# Mutations in a minibinder against a Chloroflexaceae DUF4351 protein

Target, a DUF4351 domain-containing protein from a Chloroflexaceae bacterium: MELTTMWTEEGKKAGRVEGRVETTLHLTQRLLQNRLGTLPADLEAQLAQCSFNQLTMLAEALLHFTSQADLRAWLLANPPAAPSNGHTNGVV

Starting minibinder, 86 residues: MSKKERREKARNLVDDIAVILEEKSKNKSEEHQKISIKASLLLLEAFNKYGSSKKFLKKLEKLKKKVENDDDAPENAKELVEEVVN

Predicted complex (target, then binder):
């Protein structure tokens, strides 16, 4: 369980795309949770699949959200292309 | 301080600044909330480029103090953050 071994700790932080996407995801999630409350797991999973650009668009759009239904509608209109969409990029 | 420690401290400062801006903006107009969001996104962009920089870290420390002490920080957030990213 020592996942903080040299590869786990260094590889996760240094060798992945974590810096840009992860920090943007973290902030966007915090803002959404602050505005809309705890998000269901399916919405969190969709957010985790968003690109940097999608997360920045979402961060501006969230100002107009009054409920989680608004977030769900936004994600339907702006699907995360890479992973939850699987159909066009399911092998990544 | 190592490069990794600087990056972690910088990330914590970016998070702190964004939270303070969001909290101060909640009682303000939607326009001020937009300004706060845009400023936070700009700051994240700078963090992604300079997150391990000593110079950037010092600018973040100063920015956090400015945001904490400025009752109009959400209204001025773009300008405050531009001082750090430029």

The site was a helical surface on which target Leu27, Leu31, Ala59 and Leu63 formed a hydrophobic patch, bordered by polar residues including Arg20, Thr23, Arg30, Asn34 and Arg35. Binder helices 1 and 2 lay against it. All structures and effects on binding described here came from calculation rather than experiment. Each variant was made from, and compared with, the best design up to that point, called the parent sequence.

## 1. Arg7 to Gln

Mutation of Arg7 to Gln in helix 1 was predicted to be tolerated. The arginine only grazed target Gly19 and the glutamine made no persistent contact, so little appeared to be at stake. The parent sequence was retained.

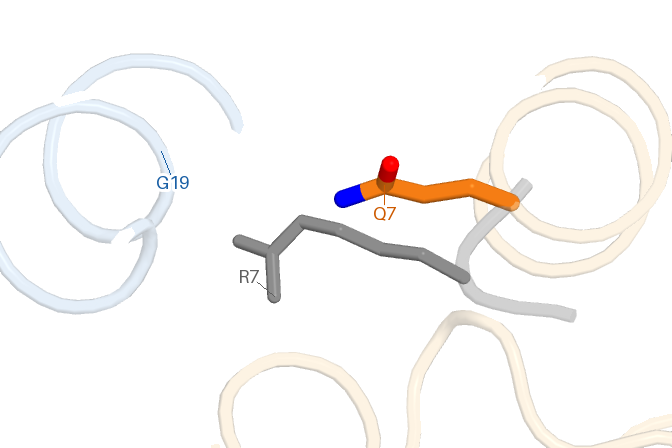
Binder Arg7 to Gln near target Gly19, with the old side chain in gray, the new one in orange and the target in blue. In every panel, a dashed line is a polar contact in that particular model; some don't hold up in repeat predictions, and the text doesn't count them.

## 2. Val19 to Ala

The calculation disfavored Val19 to Ala in helix 1, and it was dropped. The valine had rested against target Arg30, whereas the variant could not be placed reliably. A lone methyl group may have been too small to cover the arginine's aliphatic stem.

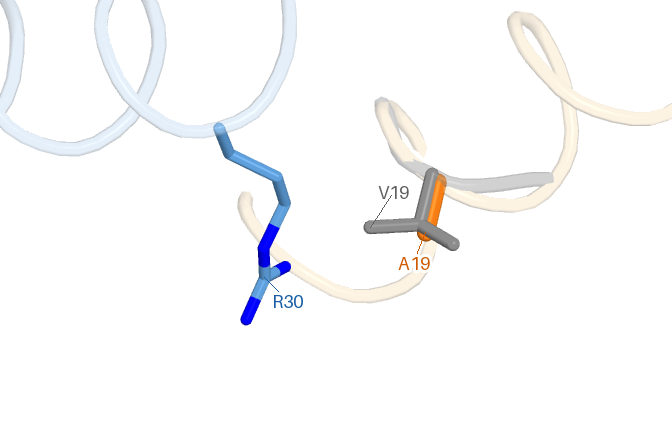
Binder Val19 to Ala, superimposed on the parent pose, with target Arg30.

## 3. Lys34 to Val

Predicted affinity fell sharply with Lys34 to Val in helix 2. The lysine's long chain had lain against target Leu63, and the variant, which was discarded, had no dependable binding mode. Valine's shorter reach or lower helix propensity could have been responsible.

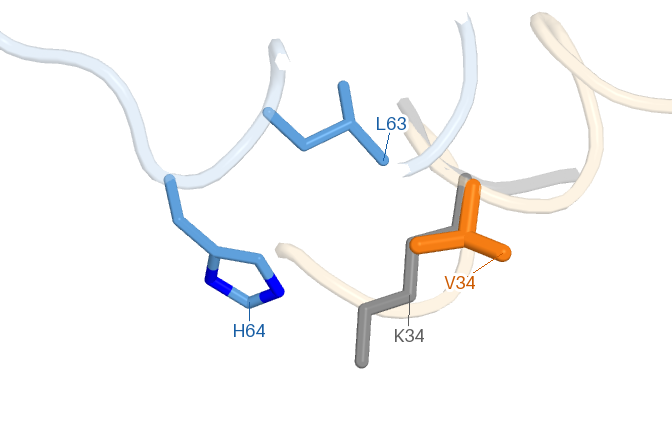
Binder Lys34 to Val, overlaid on the parent pose, with target Leu63 and His64.

## 4. Glu22 to Lys and Gln33 to Asp

Glu22 to Lys in helix 1 and Gln33 to Asp in helix 2 were together predicted to be severely damaging, and were rejected. Binder Glu22 had contacted target Leu31 and hydrogen-bonded to Asn34, while binder Gln33 had hydrogen-bonded to target Arg35. No well-defined complex remained. A positive charge near the target's arginines and a shortened hydrogen-bonding partner were both plausible causes.

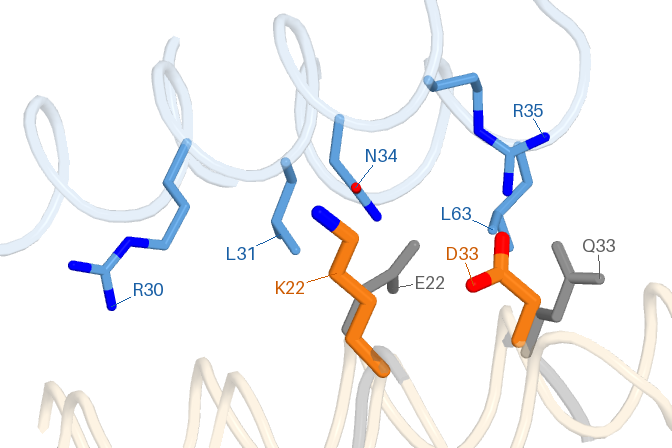
Binder Glu22 to Lys and Gln33 to Asp, placed on the parent pose, with target Arg30, Leu31, Asn34, Arg35 and Leu63.

## 5. Asp15 to Asn, Ala18 to Leu and Val19 to Trp

The predicted effect of Asp15 to Asn, Ala18 to Leu and Val19 to Trp, all in helix 1, was strongly negative. Asp15 had brushed target His26 and Arg30, Ala18 had sat against target Leu27, and Val19 against target Arg30. The variant's position became uncertain, perhaps because it crowded this face while removing a charge complementary to the arginine. None of the mutations was kept.

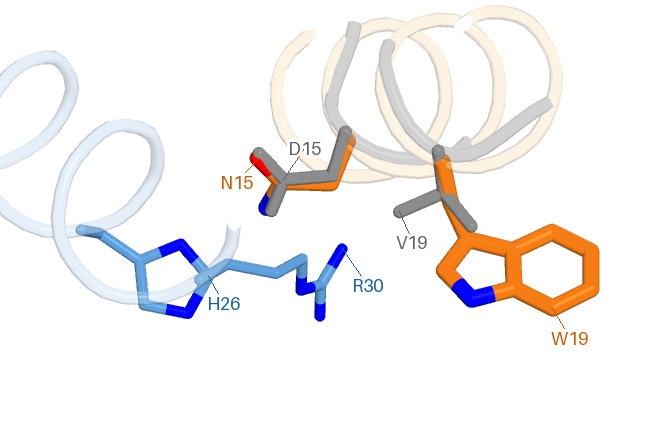
Binder Asp15 to Asn and Val19 to Trp, superimposed on the parent pose, with target His26 and Arg30.

## 6. Ala10 to Ile

Ala10 to Ile in helix 1 left predicted affinity essentially unchanged. Neither side chain engaged the target consistently. A hydrogen bond from binder Asn48 to target Thr23 disappeared without evident cost, and the parent sequence stood.

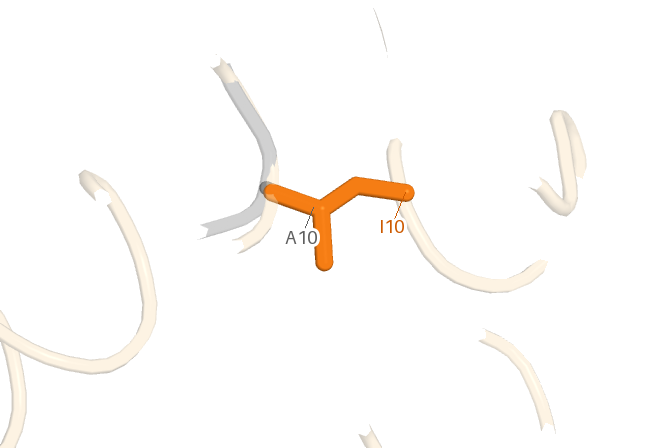
Binder Ala10 to Ile, with the parent laid onto the new pose and no target residue near enough to draw.

## 7. Arg7 to His, Glu30 to Gln and Asn48 to Asp

The calculation was indifferent to Arg7 to His in helix 1 combined with Glu30 to Gln and Asn48 to Asp in helix 2. His7 lost the faint contact with target Gly19, and Gln30 the hydrogen bond to target His64. Asp48 stayed against target Arg20 but no longer bonded to Thr23. These peripheral interactions seemed dispensable here, and the variant was not adopted.

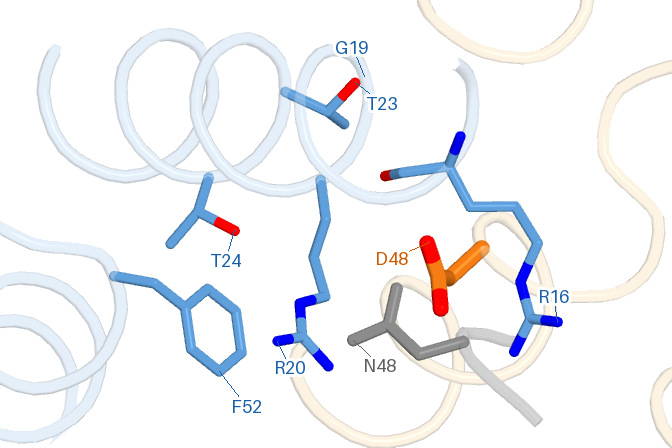
Binder Asn48 to Asp among target residues including Arg16, Arg20 and Thr23.

## 8. Leu41 to Phe

Leu41 to Phe in helix 2 was predicted to boost binding. The phenylalanine kept the leucine's contacts with target Thr56 and Ala59 and also reached Leu27, suggesting that the ring filled the hydrophobic patch more completely. The binder shifted, and its Asn48 ceased to lie against target Arg20. This variant became the parent sequence.

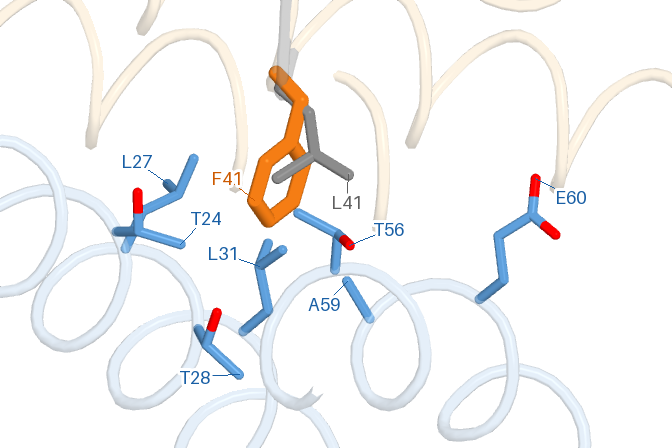
Binder Leu41 to Phe among target residues including Thr24, Leu27, Thr56 and Ala59.

## 9. Glu22 to Tyr, Lys38 to Tyr and Ser40 to Thr

With Glu22 to Tyr in helix 1, and Lys38 to Tyr and Ser40 to Thr in helix 2, predicted affinity rose. Binder Glu22 had touched target Leu31, hydrogen-bonded to Asn34 and formed a salt bridge with Arg35. Tyr22 instead nestled among target Leu31, Ala59, Leu62 and Leu63 and hydrogen-bonded to the Ala59 backbone. Tyr38 lost the lysine's marginal contact with target Glu60, and Thr40, like the serine, only skimmed target Leu27.

Elsewhere, binder Arg11 gained a salt bridge to target Glu22, binder Ile37 exchanged target Ala59 for Glu60, and binder Lys34 left target Leu63. Binder Glu30 lost its bond to target His64 and approached the like-charged Glu60. Aromatic packing by Tyr22 offered a plausible explanation for the gain, although it was not tested alone. All three mutations were carried forward.

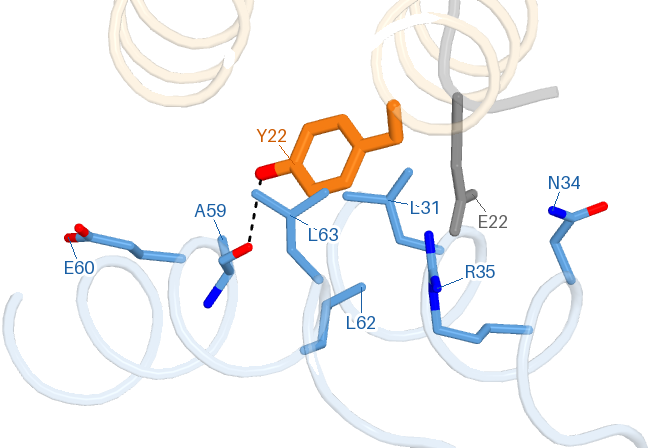
Binder Glu22 to Tyr among target residues including Leu31, Arg35, Ala59, Leu62 and Leu63.

## 10. Asp16 to Tyr

Asp16 to Tyr in helix 1 was predicted to diminish binding greatly and was discarded. The aspartate had formed a salt bridge with target Arg30, which a neutral ring could not reproduce. The absence of a reliable complex suggested that this charge pair mattered, though the added bulk may also have interfered.

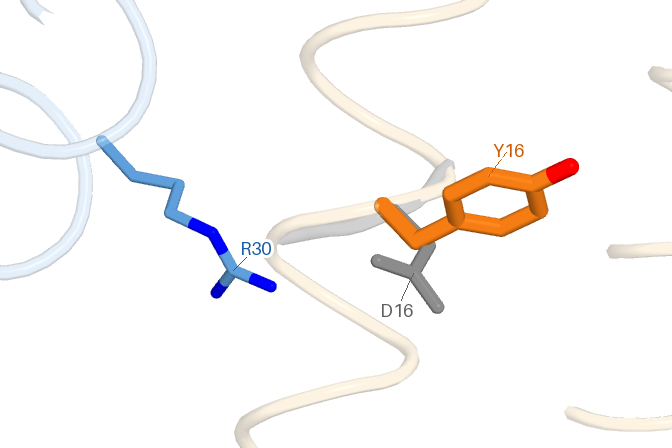
Binder Asp16 to Tyr, overlaid on the parent pose, with target Arg30.

## 11. Asn12 to His and Phe47 to Glu

The pairing of Asn12 to His in helix 1 with Phe47 to Glu in helix 2 was heavily disfavored by the calculation and was not kept. Asn12 had only grazed target Arg30, and Phe47 target Thr23, so the contacts did not explain why the variant lacked a settled binding mode.

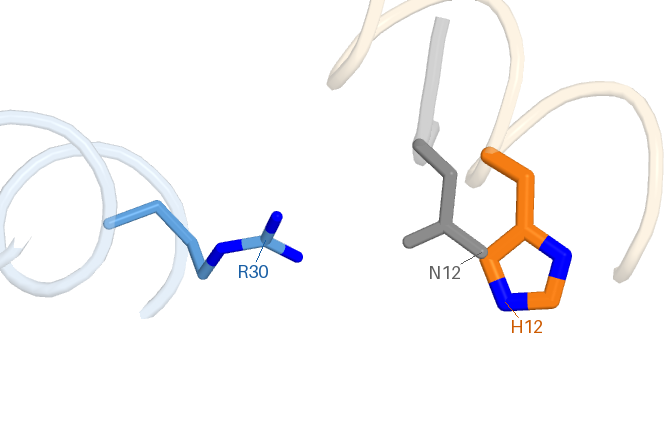
Binder Asn12 to His near target Arg30.

## 12. Glu45 to Arg and Phe47 to Arg

Predicted affinity fell steeply on mutating Glu45 to Arg and Phe47 to Arg in helix 2. The original residues had lightly touched target Arg16 and Thr23, respectively, and the variant could not be positioned with confidence. Repulsion from the target's arginines was one possibility. Loss of Phe47, shared with the preceding variant, was another. The parent sequence was unchanged.

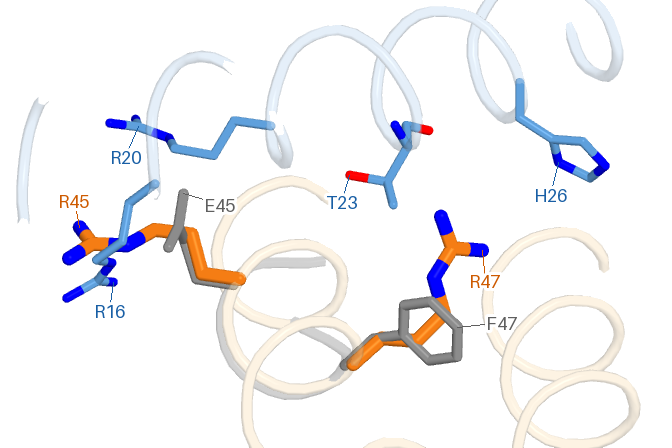
Binder Glu45 to Arg and Phe47 to Arg, placed on the parent pose, with target Arg16, Arg20, Thr23 and His26.

## 13. Asp15 to Met, Ala18 to Met and Val19 to Leu

In helix 1, Asp15 to Met, Ala18 to Met and Val19 to Leu had a negative predicted effect and were set aside. Asp15 had by now acquired a hydrogen bond to target His26 and a salt bridge to Arg30. The variant docked differently, with Met15 on target Thr56 and Met18 on target Leu27, while position 19 moved from target Asn34 to Arg20, Thr23 and Thr24. Replacing a polar anchor with hydrophobic surface may have removed what held the helix in register.

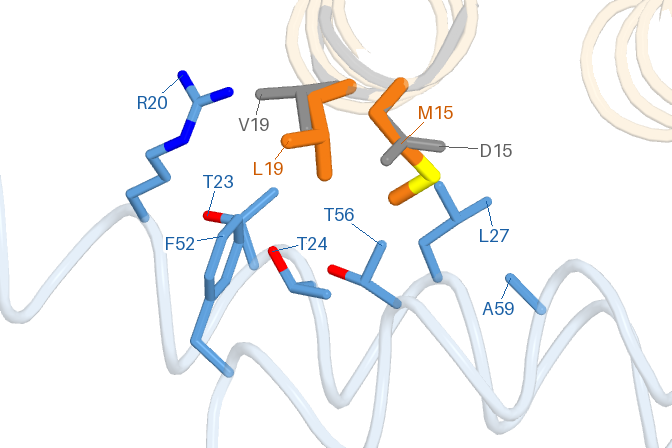
Binder Val19 to Leu and Asp15 to Met, with the parent laid onto the new pose, near target Arg20, Thr23, Thr24, Leu27 and Thr56.

## 14. Asp15 to Glu and Ser36 to Ala

Asp15 to Glu in helix 1, together with Ser36 to Ala in helix 2, was predicted to be advantageous. Glu15 preserved the interactions with target His26 and Arg30, added packing against His26 and Leu27, and hydrogen-bonded to the Leu27 backbone. Binder Glu30 was also no longer close to target Glu60. The extra methylene probably improved the fit while conserving the charge. Position 36 stayed out of contact, but alanine may have stabilized the helix. Both mutations entered the parent sequence.

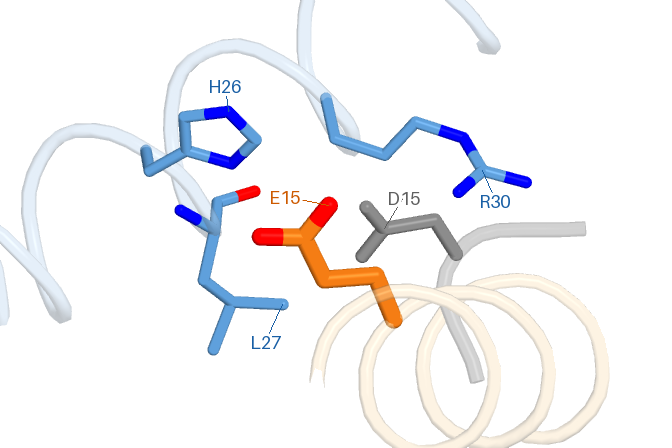
Binder Asp15 to Glu with target His26, Leu27 and Arg30.

## 15. Lys28 to Tyr, Asn48 to His and Glu61 to Ile

The calculation disfavored the combination of Lys28 to Tyr in a loop, Asn48 to His in helix 2 and Glu61 to Ile in helix 3. Positions 28 and 61 had no lasting target contact before or after. His48 kept the hydrogen bond to target Thr23 and added packing against Arg20 and Thr23, but binder Glu15 lost its bond to the target Leu27 backbone. That loss may have outweighed the local gain. The variant was dropped.

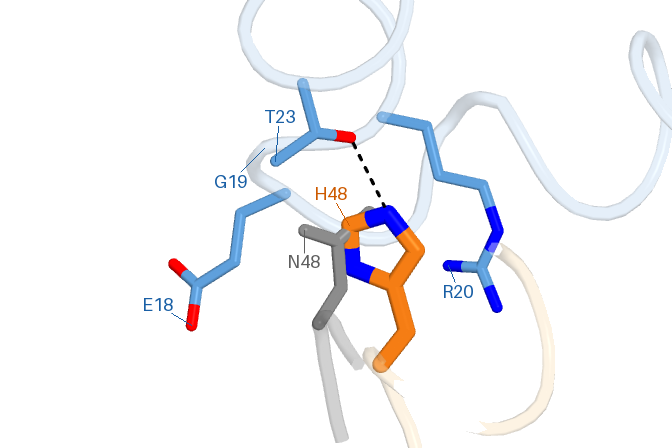
Binder Asn48 to His with target Glu18, Gly19, Arg20 and Thr23.

## 16. Ala18 to Ser and Asn48 to His

Ala18 to Ser in helix 1 with Asn48 to His in helix 2 was predicted to diminish binding, and neither was retained. Ser18, like the alanine, lay at the fringe of target Leu27 and Leu31. His48 leaned on target Arg20 without bonding to Thr23. Binder Glu15 again lost its backbone hydrogen bond, and binder Leu44 parted from target Thr23 and Thr24. The histidine may have displaced the binder in both variants, although it was never examined alone.

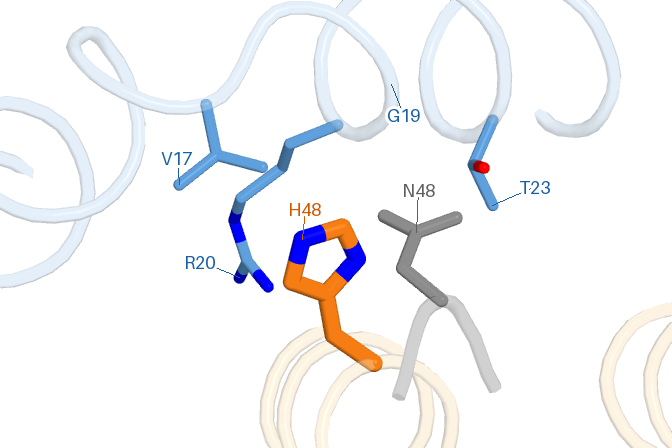
Binder Asn48 to His with target Val17, Gly19, Arg20 and Thr23.

## 17. Tyr22 to Leu and Tyr38 to Val

Predicted affinity fell with Tyr22 to Leu in helix 1 and Tyr38 to Val in helix 2. Leu22 still met target Leu31 but lost Leu62, Leu63 and the Ala59 backbone bond, and binder Ile37 left target Glu60. New contacts from binder Val38, Glu30 and Thr40 to target Leu3, His64 and Leu27, respectively, apparently did not compensate. This was consistent with a need for tyrosine's reach and hydroxyl at position 22, and the parent sequence was kept.

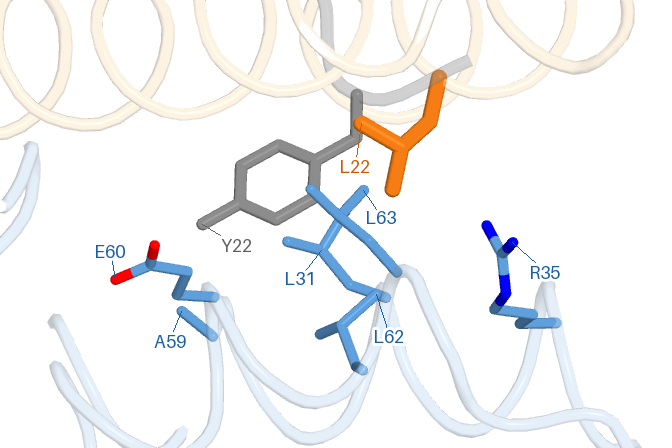
Binder Tyr22 to Leu among target residues including Leu31, Ala59, Leu62 and Leu63.

## Final design and predicted preferences

The best design was variant 14: MSKKERREKARNLVEDIAVILYEKSKNKSEEHQKIAIYATFLLLEAFNKYGSSKKFLKKLEKLKKKVENDDDAPENAKELVEEVVN

It carried Asp15 to Glu, Glu22 to Tyr, Ser36 to Ala, Lys38 to Tyr, Ser40 to Thr and Leu41 to Phe. The calculation strongly favored it over the starting design and modelled its interface with confidence.

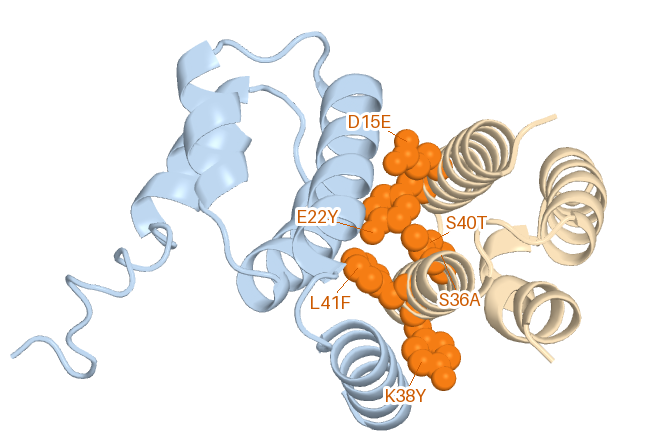
The final complex, with the target in pale blue, the binder in pale orange and side chains that differ from the start as orange spheres.

The predictions favored aromatic residues over the target's hydrophobic patch: binder Tyr22 against target Leu31, Leu62, Leu63 and the Ala59 backbone, and binder Phe41 against target Thr24, Thr56 and Ala59. Binder Ile37 and Leu44 completed this nonpolar core. At the rim they favored complementary charges, with binder Glu15 and Asp16 at target Arg30, binder Glu45 at target Arg20, and binder Arg11 at target Glu22.

They also favored keeping binder Ala18 small, Val19 compact and branched, and Lys34, Phe47 and Asn48 in place, although positions 18, 47 and 48 changed only in combination and one variant with Asp48 was tolerated. The changes to avoid, by these predictions, were removing the acids facing target Arg30, adding bulk at binder positions 18 and 19 or histidine at 48, and placing positive charge near the target's arginines.